Mutating a minibinder against a Gracilibacillus universal stress protein

The starting design is a 92-residue minibinder made of helices and a short strand, and its target is a universal stress protein from Gracilibacillus, or possibly one domain of it.

Target sequence: MRYQNILLAVDGSDHALRATAHAIKFVKNVREYNLDVVIVIKTHLNENNSFNMATTVEEKLKLTKRKLKKAGVHFRTV

Starting binder sequence: SEANLGYIPILGFGADSDDVIRAASQTAIARLRRKGPTKRQVRAYIRQLDRNQREFERTPLFRDFSPKLQRRVRKFYKLMRKLAREYLRELP

Predicted complex (target, then binder):
Amino acid sequence: MRYQNILLAVDGSDHALRATAHAIKFVKNVREYNLDVVIVIKTHLNENNSFNMATTVEEKLKLTKRKLKKAGVHFRTV
Amino acid sequence: SEANLGYIPILGFGADSDDVIRAASQTAIARLRRKGPTKRQVRAYIRQLDRNQREFERTPLFRDFSPKLQRRVRKFYKLMRKLAREYLRELP
Repeated sequence: MRYQNILLAVDGSDHALRATAHAIKFVKNVREYNLDVVIVIKTHLNENNSFNMATTVEEKLKLTKRKLKKAGVHFRTV
Repeated sequence: SEANLGYIPILGFGADSDDVIRAASQTAIARLRRKGPTKRQVRAYIRQLDRNQREFERTPLFRDFSPKLQRRVRKFYKLMRKLAREYLRELP
């Protein structure tokens, strides 16, 4: 595979870690890549919890960032 | 340069939510808009979206995705093409 521009879209769910593993596996098989990580926040039903959602998402993002850094994968959050 | 702007999406969210796919697609189109491309460059971007989808769907990674995750990828590309065509119509 040649150059790939990858968008890793994660939310506060446990699926984010599996998706991060997929992204690591994918970039290890390409010659050159750019990896952008976006946090997707659901604005559904309960606006009163928005500050709690941001804190939870930040904690999940920390796990995604740690996993990427440990694998030696360069990335940018957008 | 437009070839470098086409994304391969890896979509790690718990709900099959059109809102989440929309947010990812809007992030991607916003990055294209910031580059200030010409109409010709946006047409090239749309062709690159089609190439990226076709190539990604041939990979073992995509083929091992669940049908639900495969549907999310297809929805992302469908929405990306819609947004890029709307942007194309805005350009002189």

The structures and binding effects here are all model predictions, so experiments might show something different.

The binder lays its strand alongside a strand of the target, with the backbones of I8, I10 and nearby G12 hydrogen bonding to target N5, L7 and A9. The side chains of I8 and I10 also reach a target helix, I8 at F26 and I10 at A19, H22 and A23. Binder F56, L61 and F65 gather around target H22 and F26 as well. Elsewhere, V20 and A23 in the binder's first helix rest on target V40, while binder Y7 and R31 both engage target D36.

Each mutant is made from the best design so far, which I call the baseline, and is compared with it. Mutations always refer to binder residues.

1. L69T is predicted to leave the stability of the complex essentially unchanged. Position 69 is in the binder's fourth helix, where neither leucine nor threonine makes steady contact with the target. That probably explains why a smaller, more polar side chain goes unnoticed. The baseline keeps L69.

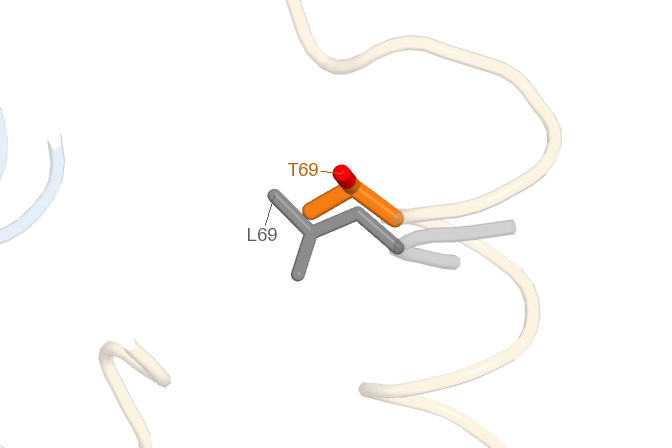
L69T, with no target residue near enough to draw; in the close-ups the old side chain is gray, the new one orange and target residues blue. Dashes in these pictures mark polar contacts in a single prediction; the text goes by what most predictions agree on, which may be fewer bonds.

2. For the I8V mutant, predicted affinity stays about level with the baseline. Valine preserves the strand's backbone hydrogen bonds to target N5 and L7 and still packs against F26, though it loses the contact with Q4. Elsewhere, binder E55 gains a salt bridge to target R2, and binder T59 comes away from target M1. Both isoleucine and valine are branched at the beta carbon and suit strands, so either seems able to do the main job here. I8 stays.

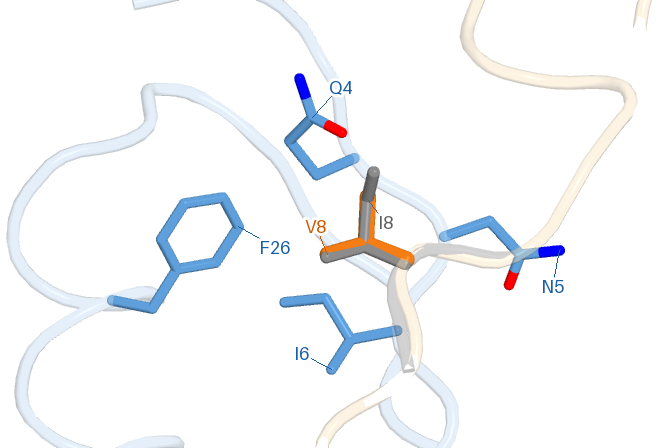
I8V beside target Q4, N5, I6 and F26.

3. According to the prediction, Y7F binds worse than the baseline. The tyrosine, in the loop just before the binder's strand, lies against target N5, I6, L7 and D36 and hydrogen bonds to D36. Phenylalanine has no hydroxyl to make that bond, and it retains only the packing on N5 and L7. Binder N4 also loses contact with target Y3. My reading is that the hydroxyl anchors the ring and helps hold this end of the binder in place. The mutation is dropped.

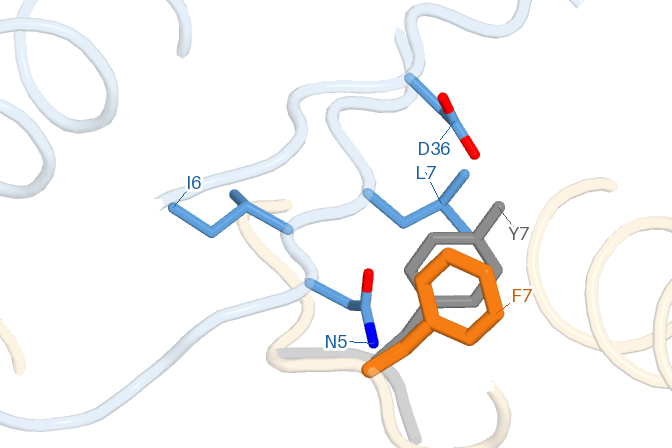
Y7F with target N5, I6, L7 and D36.

4. With A24D, predicted binding comes out far weaker than for the baseline. A24 is in the first helix and only grazes target L7 and A9. With aspartate there, the model cannot place the binder with confidence, so there are no new contacts to interpret. A plausible cause is that a charged group is being pushed into a tight, nonpolar space, where it gives up water and finds no partner. A24 is retained.

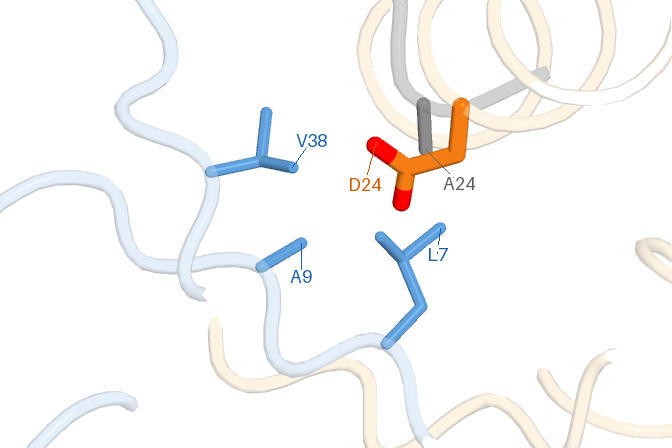
A24D with target L7, A9 and V38.

5. A24E behaves as a severely compromised binder in the model. Again, alanine's light contact with target L7 and A9 gives way to a complex whose arrangement is uncertain. Glutamate reaches farther than aspartate and is more comfortable in a helix, yet neither property rescues it. That suggests the trouble lies in charge or size at this site, and the baseline keeps its alanine.

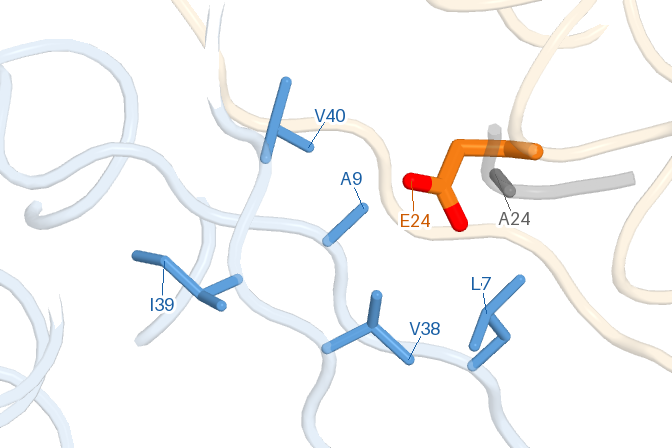
A24E with target L7, A9, V38, I39 and V40.

6. A24Y is predicted to destabilize the complex, though less severely than the two acids. This mutant also has no reliable binding arrangement, so I can't say what the ring touches. Since tyrosine is uncharged, charge alone cannot account for the results at position 24. The space facing target L7 and A9 is probably too small for a large side chain. This mutation is discarded too.

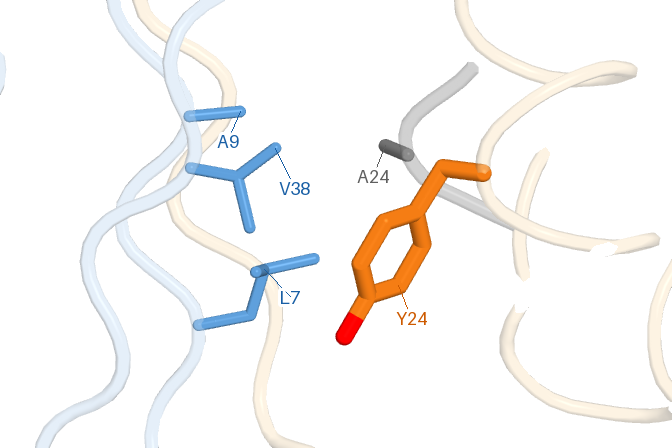
A24Y with target L7, A9 and V38.

7. For G6T, predicted affinity rises above the baseline. Position 6 is in the loop leading into the binder's strand, and glycine and threonine both just brush target N5, so the contacts don't explain the gain. One possibility is that threonine, which is less flexible and favors an extended backbone, helps set this segment up for pairing. G6T becomes part of the baseline.

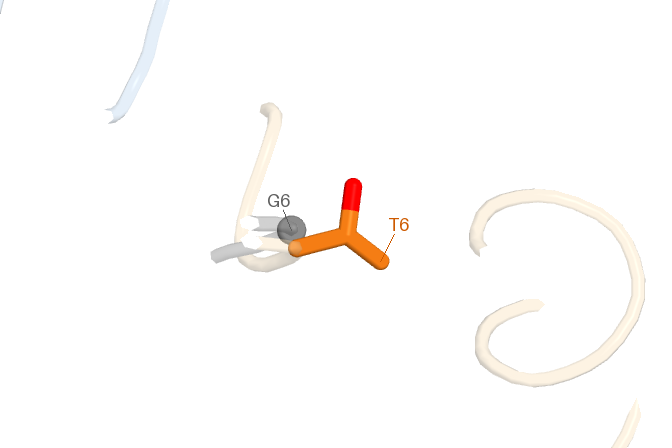
G6T, with no target residue close enough to be shown.

8. The model has A24G binding worse than the new baseline. Without the methyl group, position 24 still grazes target L7 but no longer reaches A9. The nearby loop also loses backbone hydrogen bonds, from binder G12 to target D11 and from binder G14 to target S13. Glycine may leave a small gap and loosen the helix. With both larger and smaller residues faring worse, alanine looks like a close fit, and it stays.

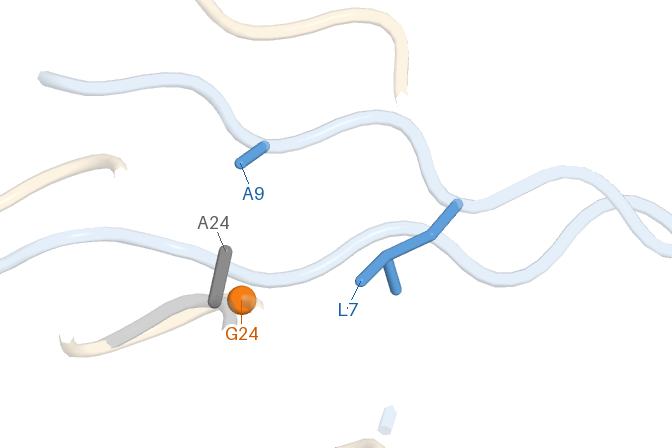
A24G facing target L7 and A9.

9. With G12A, computed binding comes out stronger than for the baseline. In this loop just past the binder's strand, glycine makes backbone hydrogen bonds to target A9 and D11. Alanine keeps the bond to A9, gives up the one to D11 and packs against V10. Binder G14 loses its bonds to target D11 and S13, while binder T27 gains contact with target L7. Added packing and a stiffer loop may outweigh the lost hydrogen bonds. G12A is carried forward.

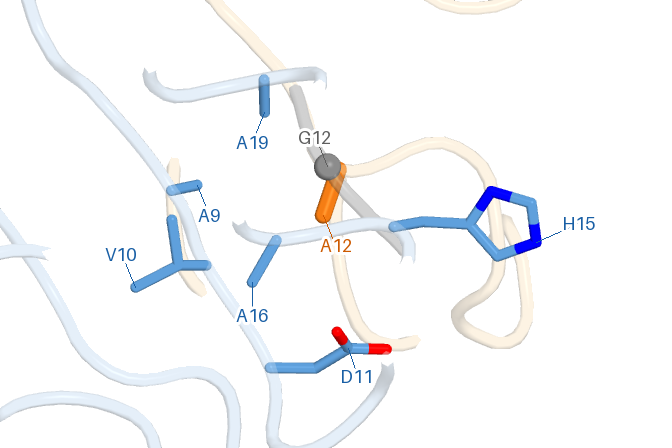
G12A among target A9, V10, D11, H15, A16 and A19.

10. The triple mutant A12G, F13A and R72L behaves as roughly equivalent to the baseline in the prediction. Going back to glycine removes the packing on target V10 and restores the backbone bonds from binder G12 to target D11 and from G14 to D11 and S13. Binder I10 also picks up target I6. At loop position 13, phenylalanine only skims target H15, and alanine lightly touches D11, S13 and H15. Position 72, in the fourth helix, has no steady target contact with either side chain. Opposing effects could be cancelling, but this mutant cannot separate them. None of the three is adopted here.

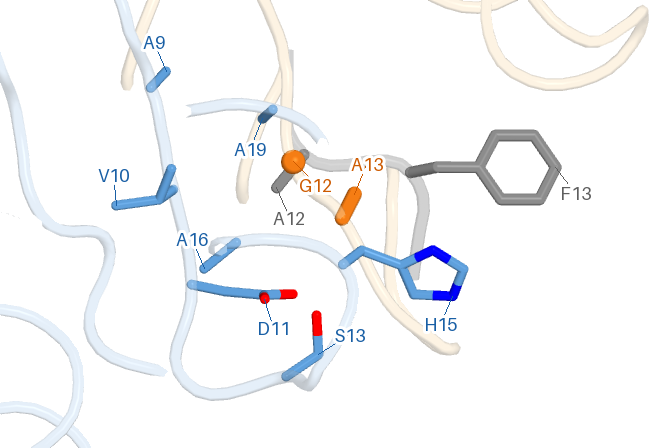
A12G and F13A with target A9, V10, D11, S13, H15, A16 and A19.

11. F13I leaves the modelled complex about as stable as before. Phenylalanine's glancing contact with target H15 is replaced by a hydrogen bond from the isoleucine backbone to the same residue. The aromatic ring appears dispensable, and the new bond brings no clear net benefit. The baseline keeps F13.

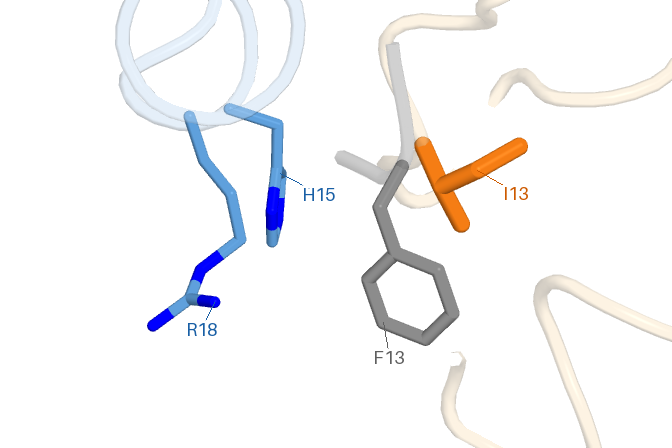
F13I near target H15 and R18.

12. For D19E, predicted affinity falls relative to the baseline. D19, in the first helix, packs against target K42 and hydrogen bonds to T43, both in a loop. Glutamate keeps these interactions and adds a hydrogen bond to the T43 backbone, while binder V20 gains contact with target D11. The contacts therefore don't explain the loss. Perhaps the longer, more flexible side chain costs more to hold in position. D19 stays.

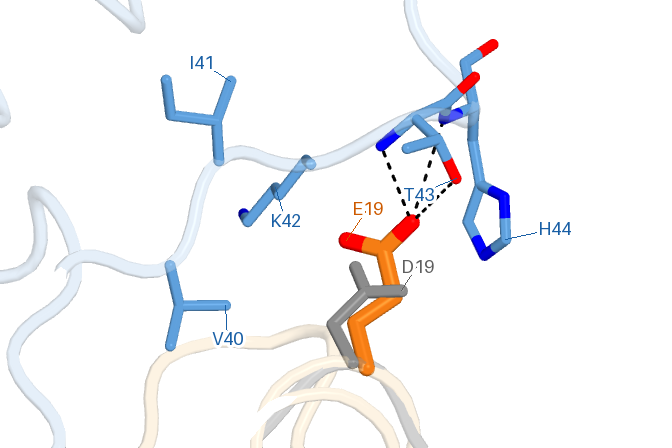
D19E with target V40, I41, K42, T43 and H44.

13. According to the prediction, the combination of I29L, T59S and M80S binds worse than the baseline. Positions 29 and 80, in the first and fourth helices, have no steady target contact before or after. In its loop, T59 packs against target M1, whereas serine only brushes F26. The salt bridge from binder R31 to target D36 also disappears, although binder V20 gains contact with target D11. Either interface loss could matter, as could altered packing within the binder, so no single mutation can be blamed. All three are dropped.

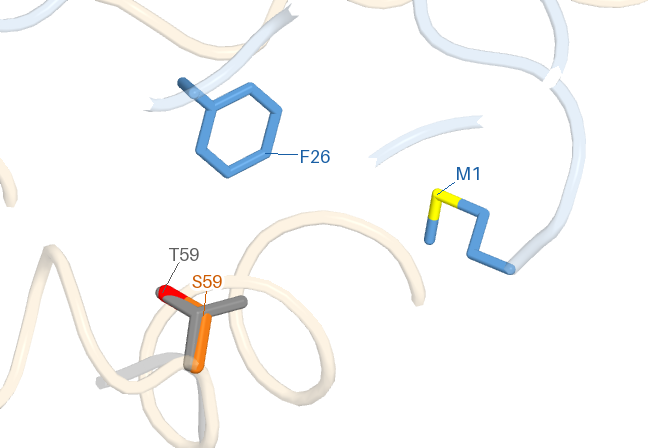
T59S with target M1 and F26.

14. With L11I, D19S and T27Y together, predicted binding comes out far weaker than for the baseline. Strand position 11 makes only slight contact with target A9 and A19 either way. Serine at 19 loses the packing on target K42 and the hydrogen bond to T43, and merely grazes V40. Tyrosine at 27, in the first helix, keeps threonine's contact with target L7, adds V38 and V78, and hydrogen bonds to D36. Binder V20 also gains target A9 and D11. Losing the hold on the K42 and T43 loop is a reasonable suspect, but so is crowding by the tyrosine, and neither is tested alone. The baseline is unchanged.

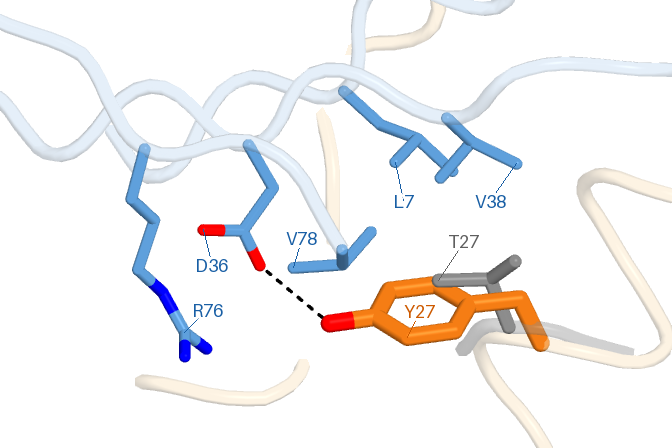
T27Y with target L7, D36, V38, R76 and V78.

15. The mutant combining F13A, N52R and R72L behaves as an improved binder in the model. Where F13 skims target H15, A13 makes a backbone hydrogen bond to it. In the second helix, N52 lightly touches target Q4, and arginine extends that light contact to Y3. Position 72 still has no steady target contact. It is tempting to credit N52R, since the other two appear in the neutral mutant 10, but that mutant also lacks A12. Nor is the H15 bond an obvious answer, because F13I makes it without a gain. The three enter the baseline as a group.

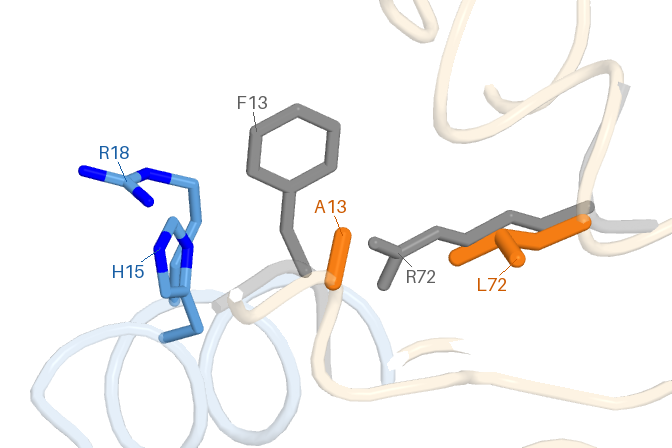
F13A and R72L, with target H15 and R18 drawn.

16. I21V is predicted to have no appreciable effect on the stability of the complex. Although it is in the first helix next to V20, position 21 makes no steady target contact as isoleucine or valine. Trimming one carbon here seems to be tolerated, and I21 is kept.

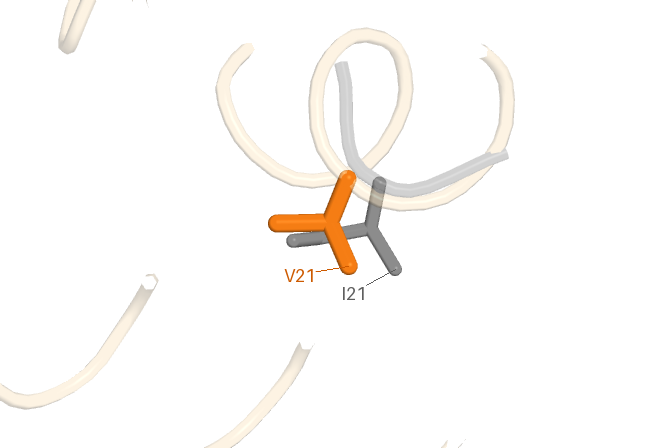
I21V, with no target residue within drawing range.

17. For K35A, predicted affinity stays about level with the baseline. Neither lysine nor alanine at this first-helix position makes steady contact with the target. Binder R31 gains a hydrogen bond to target N5, with no evident benefit overall. The lysine's charge seems to contribute little, and the baseline stays as it is.

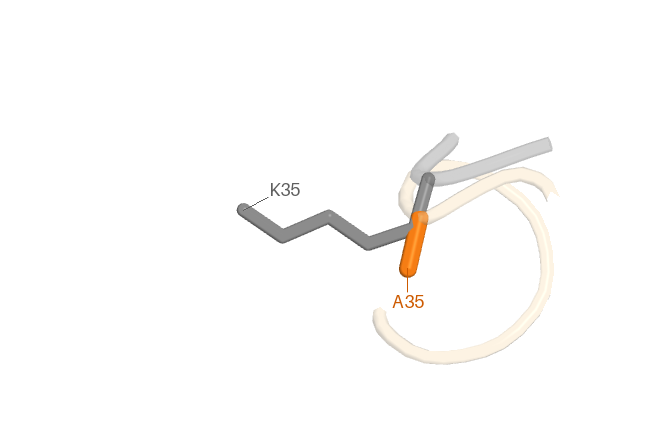
K35A, with no target residue near enough to appear.

The best design overall is mutant 15, which carries G6T, G12A, F13A, N52R and R72L. It is predicted to bind far better than the starting design, and its interface is modelled with confidence.

Final binder sequence: SEANLTYIPILAAGADSDDVIRAASQTAIARLRRKGPTKRQVRAYIRQLDRRQREFERTPLFRDFSPKLQRLVRKFYKLMRKLAREYLRELP

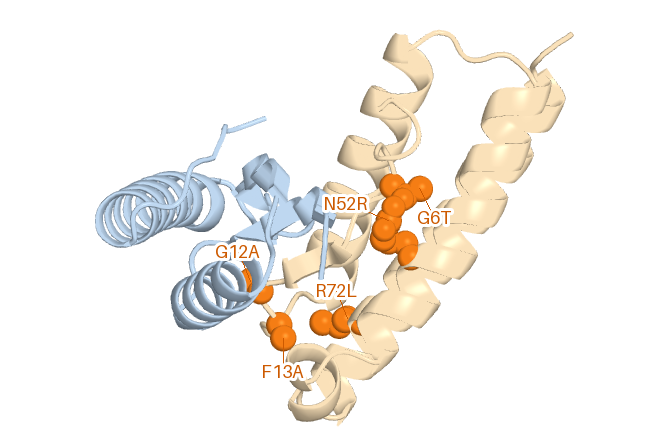
The whole final complex, with the target pale blue, the binder pale orange and the side chains that differ from the start as orange spheres.

So what does this target want? The predictions favor backbone pairing along target N5, L7 and A9, supported by branched nonpolar residues: isoleucine or valine at binder position 8, with I10 against the target helix. They prefer threonine at 6 and alanine at 12 to glycine. Binder F56, L61 and F65 cover target H22 and F26, and V20 and A23 cover target V40, although these positions and I10 are never varied.

On the polar side, the predictions favor tyrosine at 7 for its hydrogen bond to target D36, which also pairs with binder R31, and aspartate at 19 against target K42 and T43. In the final design, binder D16 also forms a salt bridge with K42. Position 13 needs no aromatic ring, and the single mutations tried at 21, 35 and 69 make little difference.

The changes the predictions disfavor are removing the hydroxyl at 7, lengthening the acid at 19 and, above all, replacing alanine at 24, where acids fare worst and both tyrosine and glycine lose ground. Extra contacts alone are a poor guide, since a mutant can gain them and still be predicted to bind more weakly.